# Minibinder design against a Bacteroidota DUF3179 domain-containing protein

Target sequence: MKKLVVILLLITSLGCSKDGSENTTPETNNSIDKELTGSLNLFPLALNPEFNPVSKVNLSDGALVGIVNFGAEVRVYPYAFTVHNEIINDEFQGQKYAFTYCPITKSTLAFTRDEIFRASGFLFKDNQTPWDDKTETIWSQMLIKGIKGPKENVRFNTIPVVETTWKTVKEYFPNAKVVSGDLFSTKEVPLDGNDTSTSENAPGSNEIVYGILDDFNNIRIFKYSNFSDKVTINATIQSQKYIVYGDASKHIINAFKVDNFEDYTNIEGDFPFVLRHKSGIKYDILGRGINGTVLEKPKFAYVAVWSAWQDFYINFTFFD

Starting binder: MTEIEKILLELKLQVKFVTKKAEYFISQNSSGSLDEEDYEYISTLLSNVVKEHVRRLKEAIKKL

Computed backbone of the complex, before any changes:
Amino acid sequence: MKKLVVILLLITSLGCSKDGSENTTPETNNSIDKELTGSLNLFPLALNPEFNPVSKVNLSDGALVGIVNFGAEVRVYPYAFTVHNEIINDEFQGQKYAFTYCPITKSTLAFTRDEIFRASGFLFKDNQTPWDDKTETIWSQMLIKGIKGPKENVRFNTIPVVETTWKTVKEYFPNAKVVSGDLFSTKEVPLDGNDTSTSENAPGSNEIVYGILDDFNNIRIFKYSNFSDKVTINATIQSQKYIVYGDASKHIINAFKVDNFEDYTNIEGDFPFVLRHKSGIKYDILGRGINGTVLEKPKFAYVAVWSAWQDFYINFTFFD
Amino acid sequence: MTEIEKILLELKLQVKFVTKKAEYFISQNSSGSLDEEDYEYISTLLSNVVKEHVRRLKEAIKKL
Repeated sequence: MKKLVVILLLITSLGCSKDGSENTTPETNNSIDKELTGSLNLFPLALNPEFNPVSKVNLSDGALVGIVNFGAEVRVYPYAFTVHNEIINDEFQGQKYAFTYCPITKSTLAFTRDEIFRASGFLFKDNQTPWDDKTETIWSQMLIKGIKGPKENVRFNTIPVVETTWKTVKEYFPNAKVVSGDLFSTKEVPLDGNDTSTSENAPGSNEIVYGILDDFNNIRIFKYSNFSDKVTINATIQSQKYIVYGDASKHIINAFKVDNFEDYTNIEGDFPFVLRHKSGIKYDILGRGINGTVLEKPKFAYVAVWSAWQDFYINFTFFD
Repeated sequence: MTEIEKILLELKLQVKFVTKKAEYFISQNSSGSLDEEDYEYISTLLSNVVKEHVRRLKEAIKKL
């Protein structure tokens, strides 16, 4: 006990002097050695957790959550549940997936799996690295791929996550299923303490931004302030057309792949419905149409703090 | 890299991981310190990391 307290005091004094105080060569953050083993079951396993209806879950309005839409079911992952295990292995109707949240980079990613995932116990550029129990590959959440082991350079097949607040879930998705259970911390991850910037300025280092990746690791960046005067932005990325919706008051940025921009108009004042197709079909923020269709997502898109984007990638385009 | 060098490197990197989690929890607490729940979690993680790597070092030394 006393030794751990002394270590924690040293950590506190060093915690404000991050990469600069380490003053190591870049290879320290890139030094996932190909011989490293990874997780040895040292970290908590979350596998097929319980789900409760929204009405039985009590969280603060500002608690951050990720929403995953399976069509027949909407699932909500409060980031509070991820604080201790970081990775939740789950399944819906035979489709196995993992949900991940990194509190350091504030990045959220979900992906399909065949394996069981745990935290490796290593950081890569201050980002968590998933480890799978079958191949013992170490993965990069931010790079969306294996970085060491048998599946090195294999990309995750992502599942879209919509980051928002618990208040939004309570008000607009009352029939969702919420991950819950006895396994982990009751602590909430609030939406506060992050940098903000006007749409015309560069993001702050600690500002959460939405990135859409192309196949060449070029990143189109959207800030929440880009949506202060408009609710959608049309973007063409690698010849694909996206309508990007944003609502800073709900902490939402989400993108929808469309064939033609001119086929859609915005819906304001009827949340969760945000788009109307010229055929009359309304689509909500999850991309669900009132006719049962679902708009496609960008192949790779997620939120993270701006400093994490800069650590992992070099080619950025901002909304102008 | 020798097996012993690999084990020591992994210990160092996993201790760094635990350190970063502790820094995160400290930043979330208004007191600027770990509360009881976070302290117990961090203590358990650190104990598990150290114990397993000591076990691995003992096995590697036996092979010499």

All structures and rankings here are computed predictions, and none comes from a laboratory measurement.

## Serine in place of Thr19

With serine in place of Thr19 in the binder's first helix, the candidate ranks about level with the starting design, which remains the template. Neither residue keeps a steady contact with the target, so losing threonine's methyl group probably matters little to the interface.

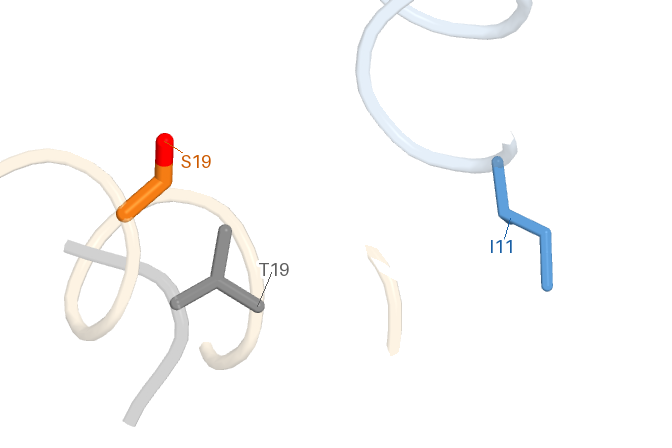
Serine in place of Thr19 near target Ile11, with the old side chain gray, the new one orange and target residues blue. Throughout, dashed lines are the polar contacts of just the one model drawn; the text follows the consensus of the predictions, so the two can differ.

## Serine in place of Gln14

Serine in place of Gln14, also in the first helix, ranks worse and is dropped. Glutamine hydrogen-bonds to the backbone of target Ser120 and lies against Gly121 and Phe122. The shorter serine bonds to the Gly121 backbone instead and gives up the packing. That loss may explain the result, as nothing else at this loop replaces it, although binder Leu9 does gain contact with target Asp33.

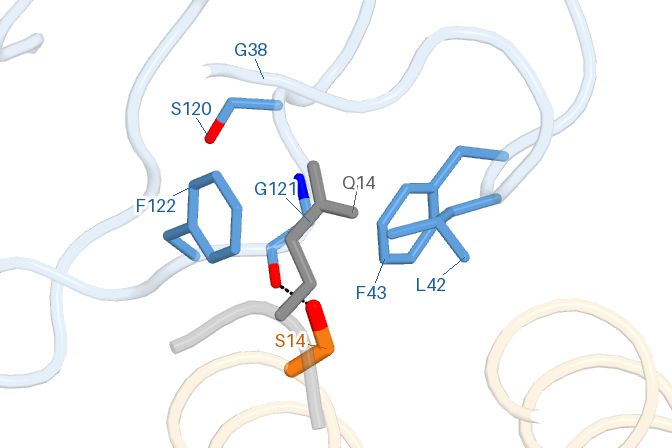
Serine in place of Gln14, with target Ser120, Gly121 and Phe122.

## Arginine in place of Lys6 and Tyr24, aspartate in place of Glu37

This candidate has arginine in place of both Lys6 and Tyr24, and aspartate in place of Glu37. It ranks far worse, and the template stands.

In the template, Lys6 meets the target loop from Glu35 to Thr37, Tyr24 rests on target Pro103, and Glu37 in the second helix hydrogen-bonds to target Ser185. The candidate cannot be placed reliably on the target, so its contacts are unknown. Trading a ring for a charge beside proline could be costly, but no single substitution can be blamed.

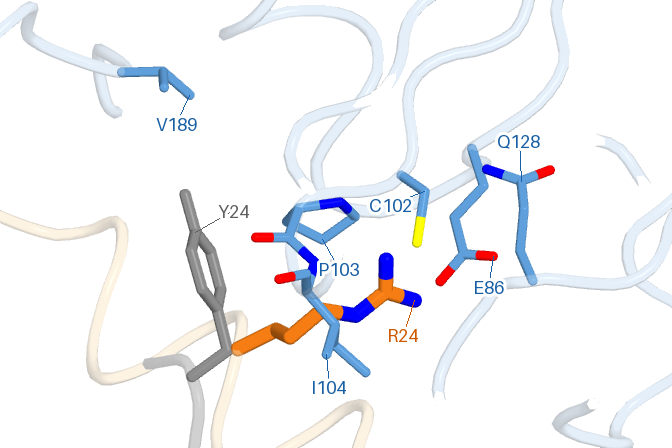
Arginine in place of Tyr24, laid onto the template's pose, with target Pro103, Ile104 and Val189.

## Threonine in place of Glu10, aspartate in place of Glu23, alanine in place of Asp38

Combining threonine in place of Glu10, aspartate in place of Glu23 and alanine in place of Asp38 gives a candidate that ranks worse. None of the substitutions is kept.

Glu10 hydrogen-bonds to target Thr37 and contacts Leu36 and Phe122, whereas threonine reaches only Phe122. Binder Lys6 also slips off target Leu36, while gaining a salt bridge to Glu35. In the second helix, Asp38 pairs with target Lys187, but uncharged alanine merely grazes Phe184. Position 23 has no lasting contact either way, making positions 10 and 38 the likelier causes.

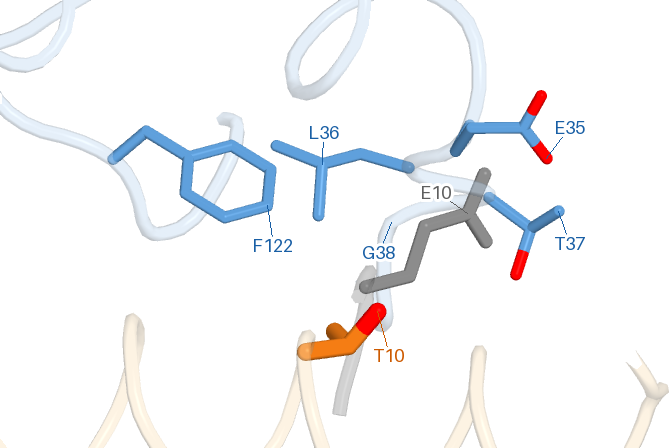
Threonine in place of Glu10, with target Leu36, Thr37 and Phe122.

## Glutamate in place of Lys20

The ranking is far worse with glutamate in place of Lys20, so lysine stays. This first-helix residue lays its hydrocarbon stem against target Ile104 and Leu123 and forms a salt bridge with Asp126. No dependable binding arrangement emerges for the candidate. Reversing the charge probably turns attraction to Asp126 into repulsion.

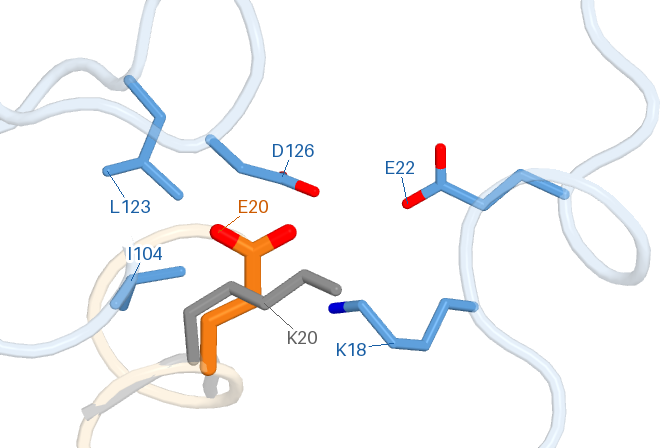
Glutamate in place of Lys20, laid onto the template's pose, with target Ile104, Leu123 and Asp126.

## Tyrosine in place of Lys16

Tyrosine in place of Lys16 ranks better, and this candidate becomes the template. Lysine, in the first helix, only brushes target Asn29. Tyrosine lies against target Thr25, Pro26 and Leu123 and hydrogen-bonds to Asp126. A broad ring tipped with a hydroxyl seems to suit this patch, where nonpolar surface borders an acidic group.

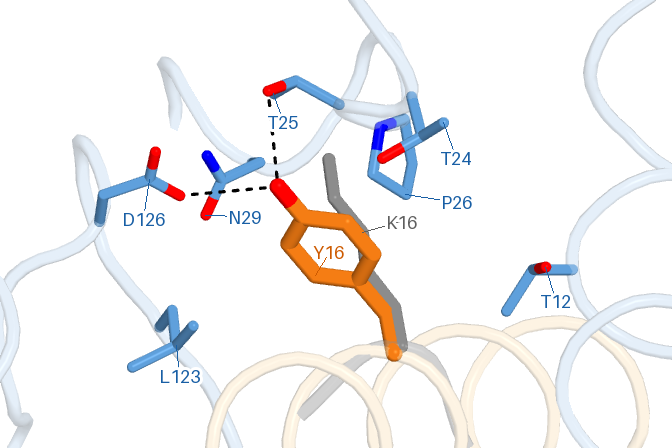
Tyrosine in place of Lys16, with target Thr25, Pro26, Leu123 and Asp126.

## Methionine in place of Gln14, isoleucine in place of Val15, asparagine in place of Leu45

Here the binder carries methionine in place of Gln14, isoleucine in place of Val15 and asparagine in place of Leu45. The candidate ranks far worse and is set aside.

In the template, Gln14 bonds to the target Ser120 backbone, Val15 touches target Ile11, and both Gln14 and second-helix Leu45 lie against target Phe43. The candidate's position on the target is too uncertain to assign contacts. Methionine cannot replace glutamine's hydrogen bond, and polar asparagine is a poor partner for a phenyl ring, but either explanation is tentative.

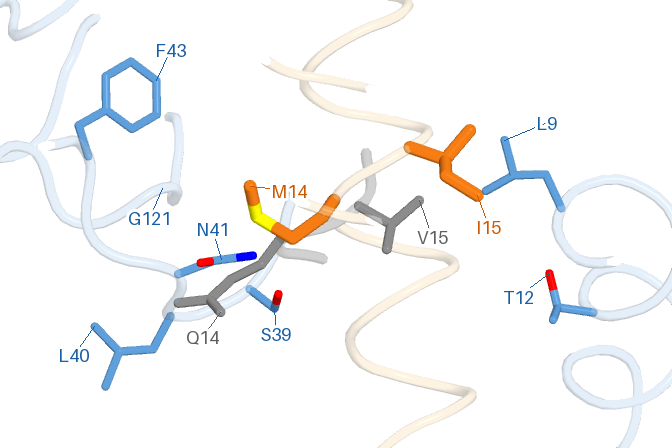
Methionine in place of Gln14 and isoleucine in place of Val15, with target Thr12, Phe43 and Gly121.

## Leucine in place of Glu10

Leucine in place of Glu10 leaves the ranking essentially unchanged, and the template keeps glutamate. Glutamate hydrogen-bonds to the backbones of target Thr37 and Gly38. Leucine loses those bonds and the contact with Phe122, keeps Leu36, and reaches Ser39 and Leu40. Binder Val18 also meets target Phe43. The new nonpolar contacts may roughly offset the lost polar ones.

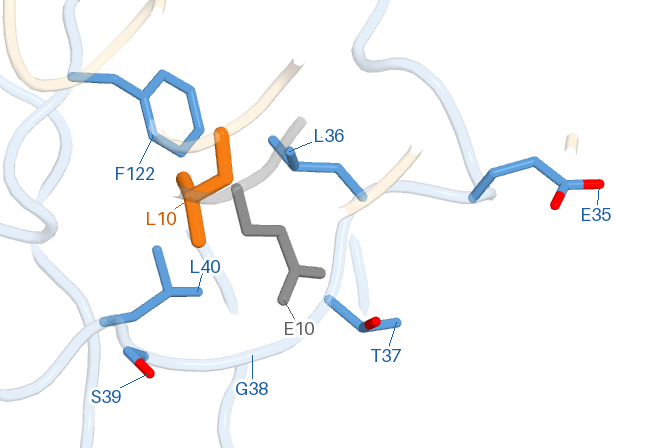
Leucine in place of Glu10, with the target loop from Glu35 to Leu40 and Phe122.

## Asparagine in place of Gln14, tyrosine in place of Phe17

Together, asparagine in place of Gln14 and tyrosine in place of Phe17 rank better. Both enter the template.

Tyr17, in the first helix, retains phenylalanine's contacts with target Phe43, Glu86, Gly121 and Leu123. It adds contact with Phe122 and a hydrogen bond to Glu86, a natural partner for its hydroxyl. Asn14 behaves much as serine did, bonding to the target Gly121 backbone without glutamine's packing. Tyrosine may make up for that loss, but neither substitution is tested alone.

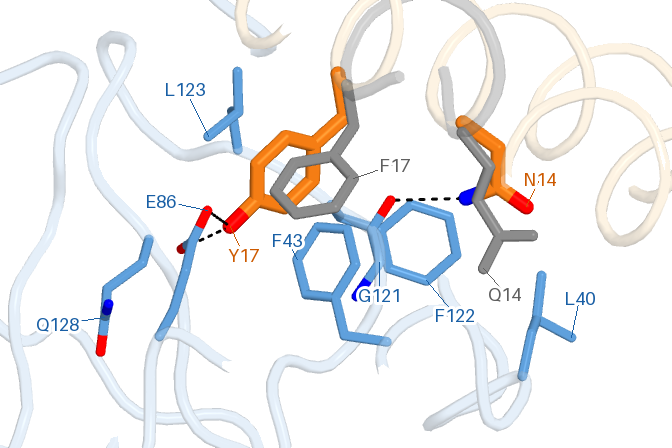
Tyrosine in place of Phe17 and asparagine in place of Gln14, with target Phe43, Glu86, Gly121 and Phe122.

## Tryptophan in place of Tyr24

A candidate with tryptophan in place of Tyr24 ranks about the same as the template and is not adopted. Both rings cover target Val83 and Pro103, and the larger indole extends to Lys187 and Val189. Binder Phe25 and Gln28 also meet target Lys187. The contacts do not explain why this wider coverage brings no gain.

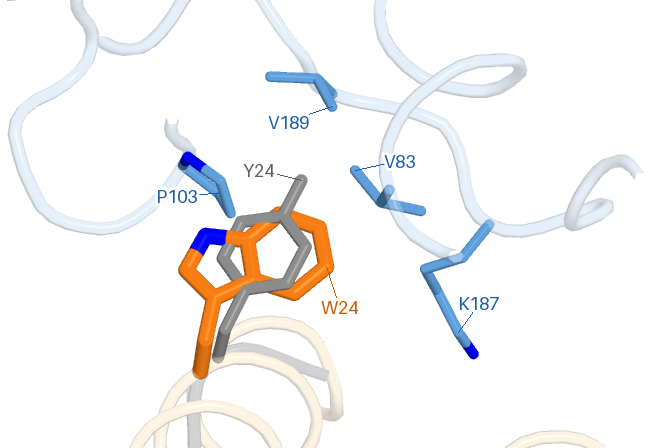
Tryptophan in place of Tyr24, with target Val83, Pro103, Lys187 and Val189.

## Leucine in place of Lys6, tryptophan in place of Tyr24, isoleucine in place of Asn48

With leucine in place of Lys6, tryptophan in place of Tyr24 and isoleucine in place of Asn48, the candidate ranks better and takes over as the template.

Leu6 stays against target Glu35 and Leu36 without lysine's hydrogen bond to Thr37. Trp24 makes the same contacts as before. In the second helix, Asn48 scarcely reaches target Leu42, whereas isoleucine nestles against both Leu40 and Leu42, a good hydrophobic match. Since tryptophan alone changes little, the gain probably involves position 6 or 48, though their shares cannot be separated.

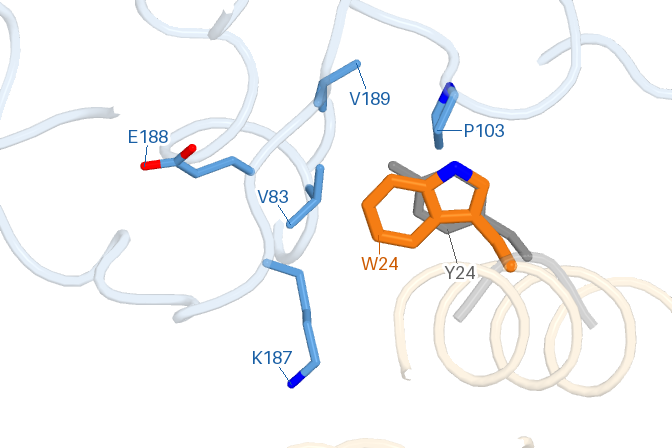
Tryptophan in place of Tyr24 in this combined candidate, with target Val83, Pro103, Lys187 and Val189.

## Isoleucine in place of Leu45

Isoleucine in place of Leu45 makes no real difference to the ranking, so leucine is retained. Both side chains sit against target Leu42 and Phe43. Nearby, binder Ile48 loses target Leu40 while binder His53 picks it up. This patch appears to accept either branching pattern in a nonpolar residue of this size.

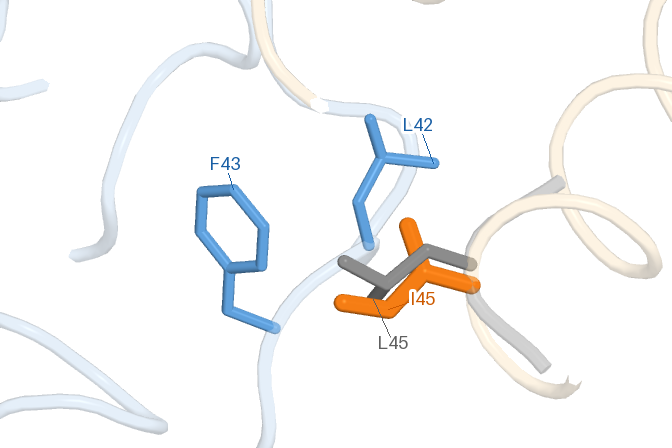
Isoleucine in place of Leu45, with target Leu42 and Phe43.

## Aspartate in place of Phe25

Aspartate in place of Phe25 ranks far worse and is discarded. The first-helix phenyl ring rests against target Val83, His84 and Lys187, while aspartate holds no steady contact, even with the positive lysine. Binder Tyr41 also loses its bond to the target His84 backbone, and Leu45 leaves target Phe43. The ring therefore seems to help seat the second helix as well.

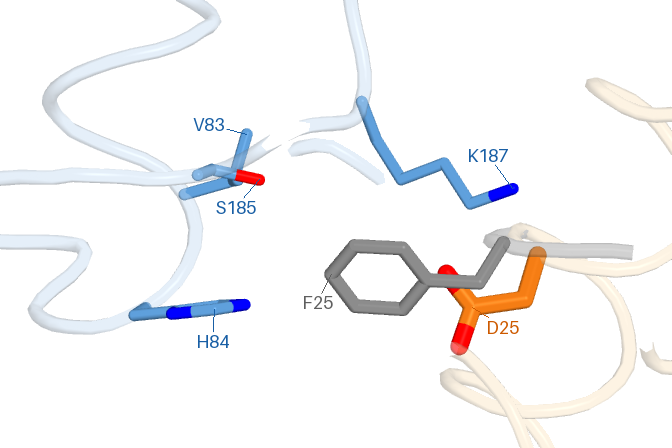
Aspartate in place of Phe25, with target Val83, His84 and Lys187.

## Threonine in place of Tyr41

With threonine in place of Tyr41, the candidate ranks worse and the template is unchanged. From the second helix, tyrosine leans on target His84 and hydrogen-bonds to its backbone. Threonine still touches His84, but its hydroxyl is presumably too close to the helix to make that bond. Binder Ile48 also loses contact with target Leu40.

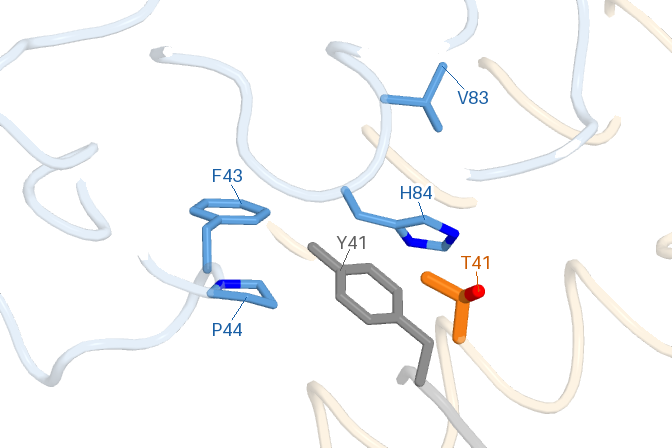
Threonine in place of Tyr41, with target Phe43, Pro44, Val83 and His84.

## The final design

The best design carries Leu6, Asn14, Tyr16, Tyr17, Trp24 and Ile48. It ranks far better than the starting binder, and its interface is predicted with confidence.

Final binder: MTEIELILLELKLNVYYVTKKAEWFISQNSSGSLDEEDYEYISTLLSIVVKEHVRRLKEAIKKL

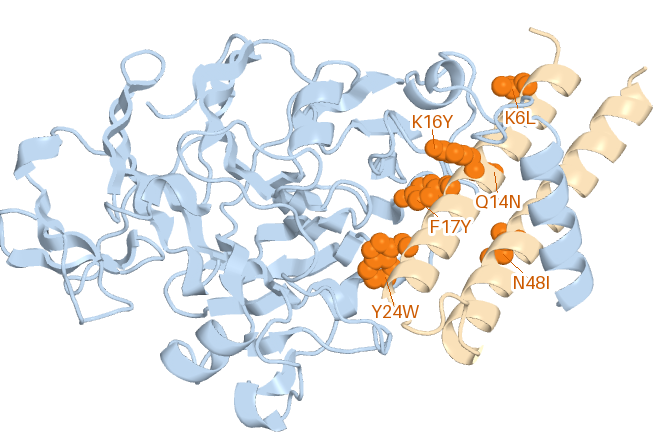
The final complex, with the target pale blue, the binder pale orange and side chains that differ from the start as orange spheres.

## What this target wants from a binder

The predictions favor a first helix that combines aromatic packing with well-placed polar tips. Binder Tyr16 and positively charged Lys20 both engage target Leu123 and Asp126. Tyr17, adopted together with Asn14, reaches target Phe43 and Glu86. Phe25 covers target Val83 and His84, and position 24 accepts tyrosine or tryptophan over Pro103. At the target loop around Leu36, binder position 10 takes glutamate or leucine, and the best design has leucine at position 6.

In the second helix, the predictions favor the long reach of Tyr41 toward target His84. The best design also sets branched nonpolar residues at positions 45 and 48 against the target's Leu40, Leu42 and Phe43 patch, and keeps Asp38 paired with target Lys187.

The clearest things to avoid are acidic residues at binder positions 20 and 25, followed by serine alone at 14 and threonine at 41. Extra contact is not always enough to improve a ranking, as tryptophan alone at position 24 shows.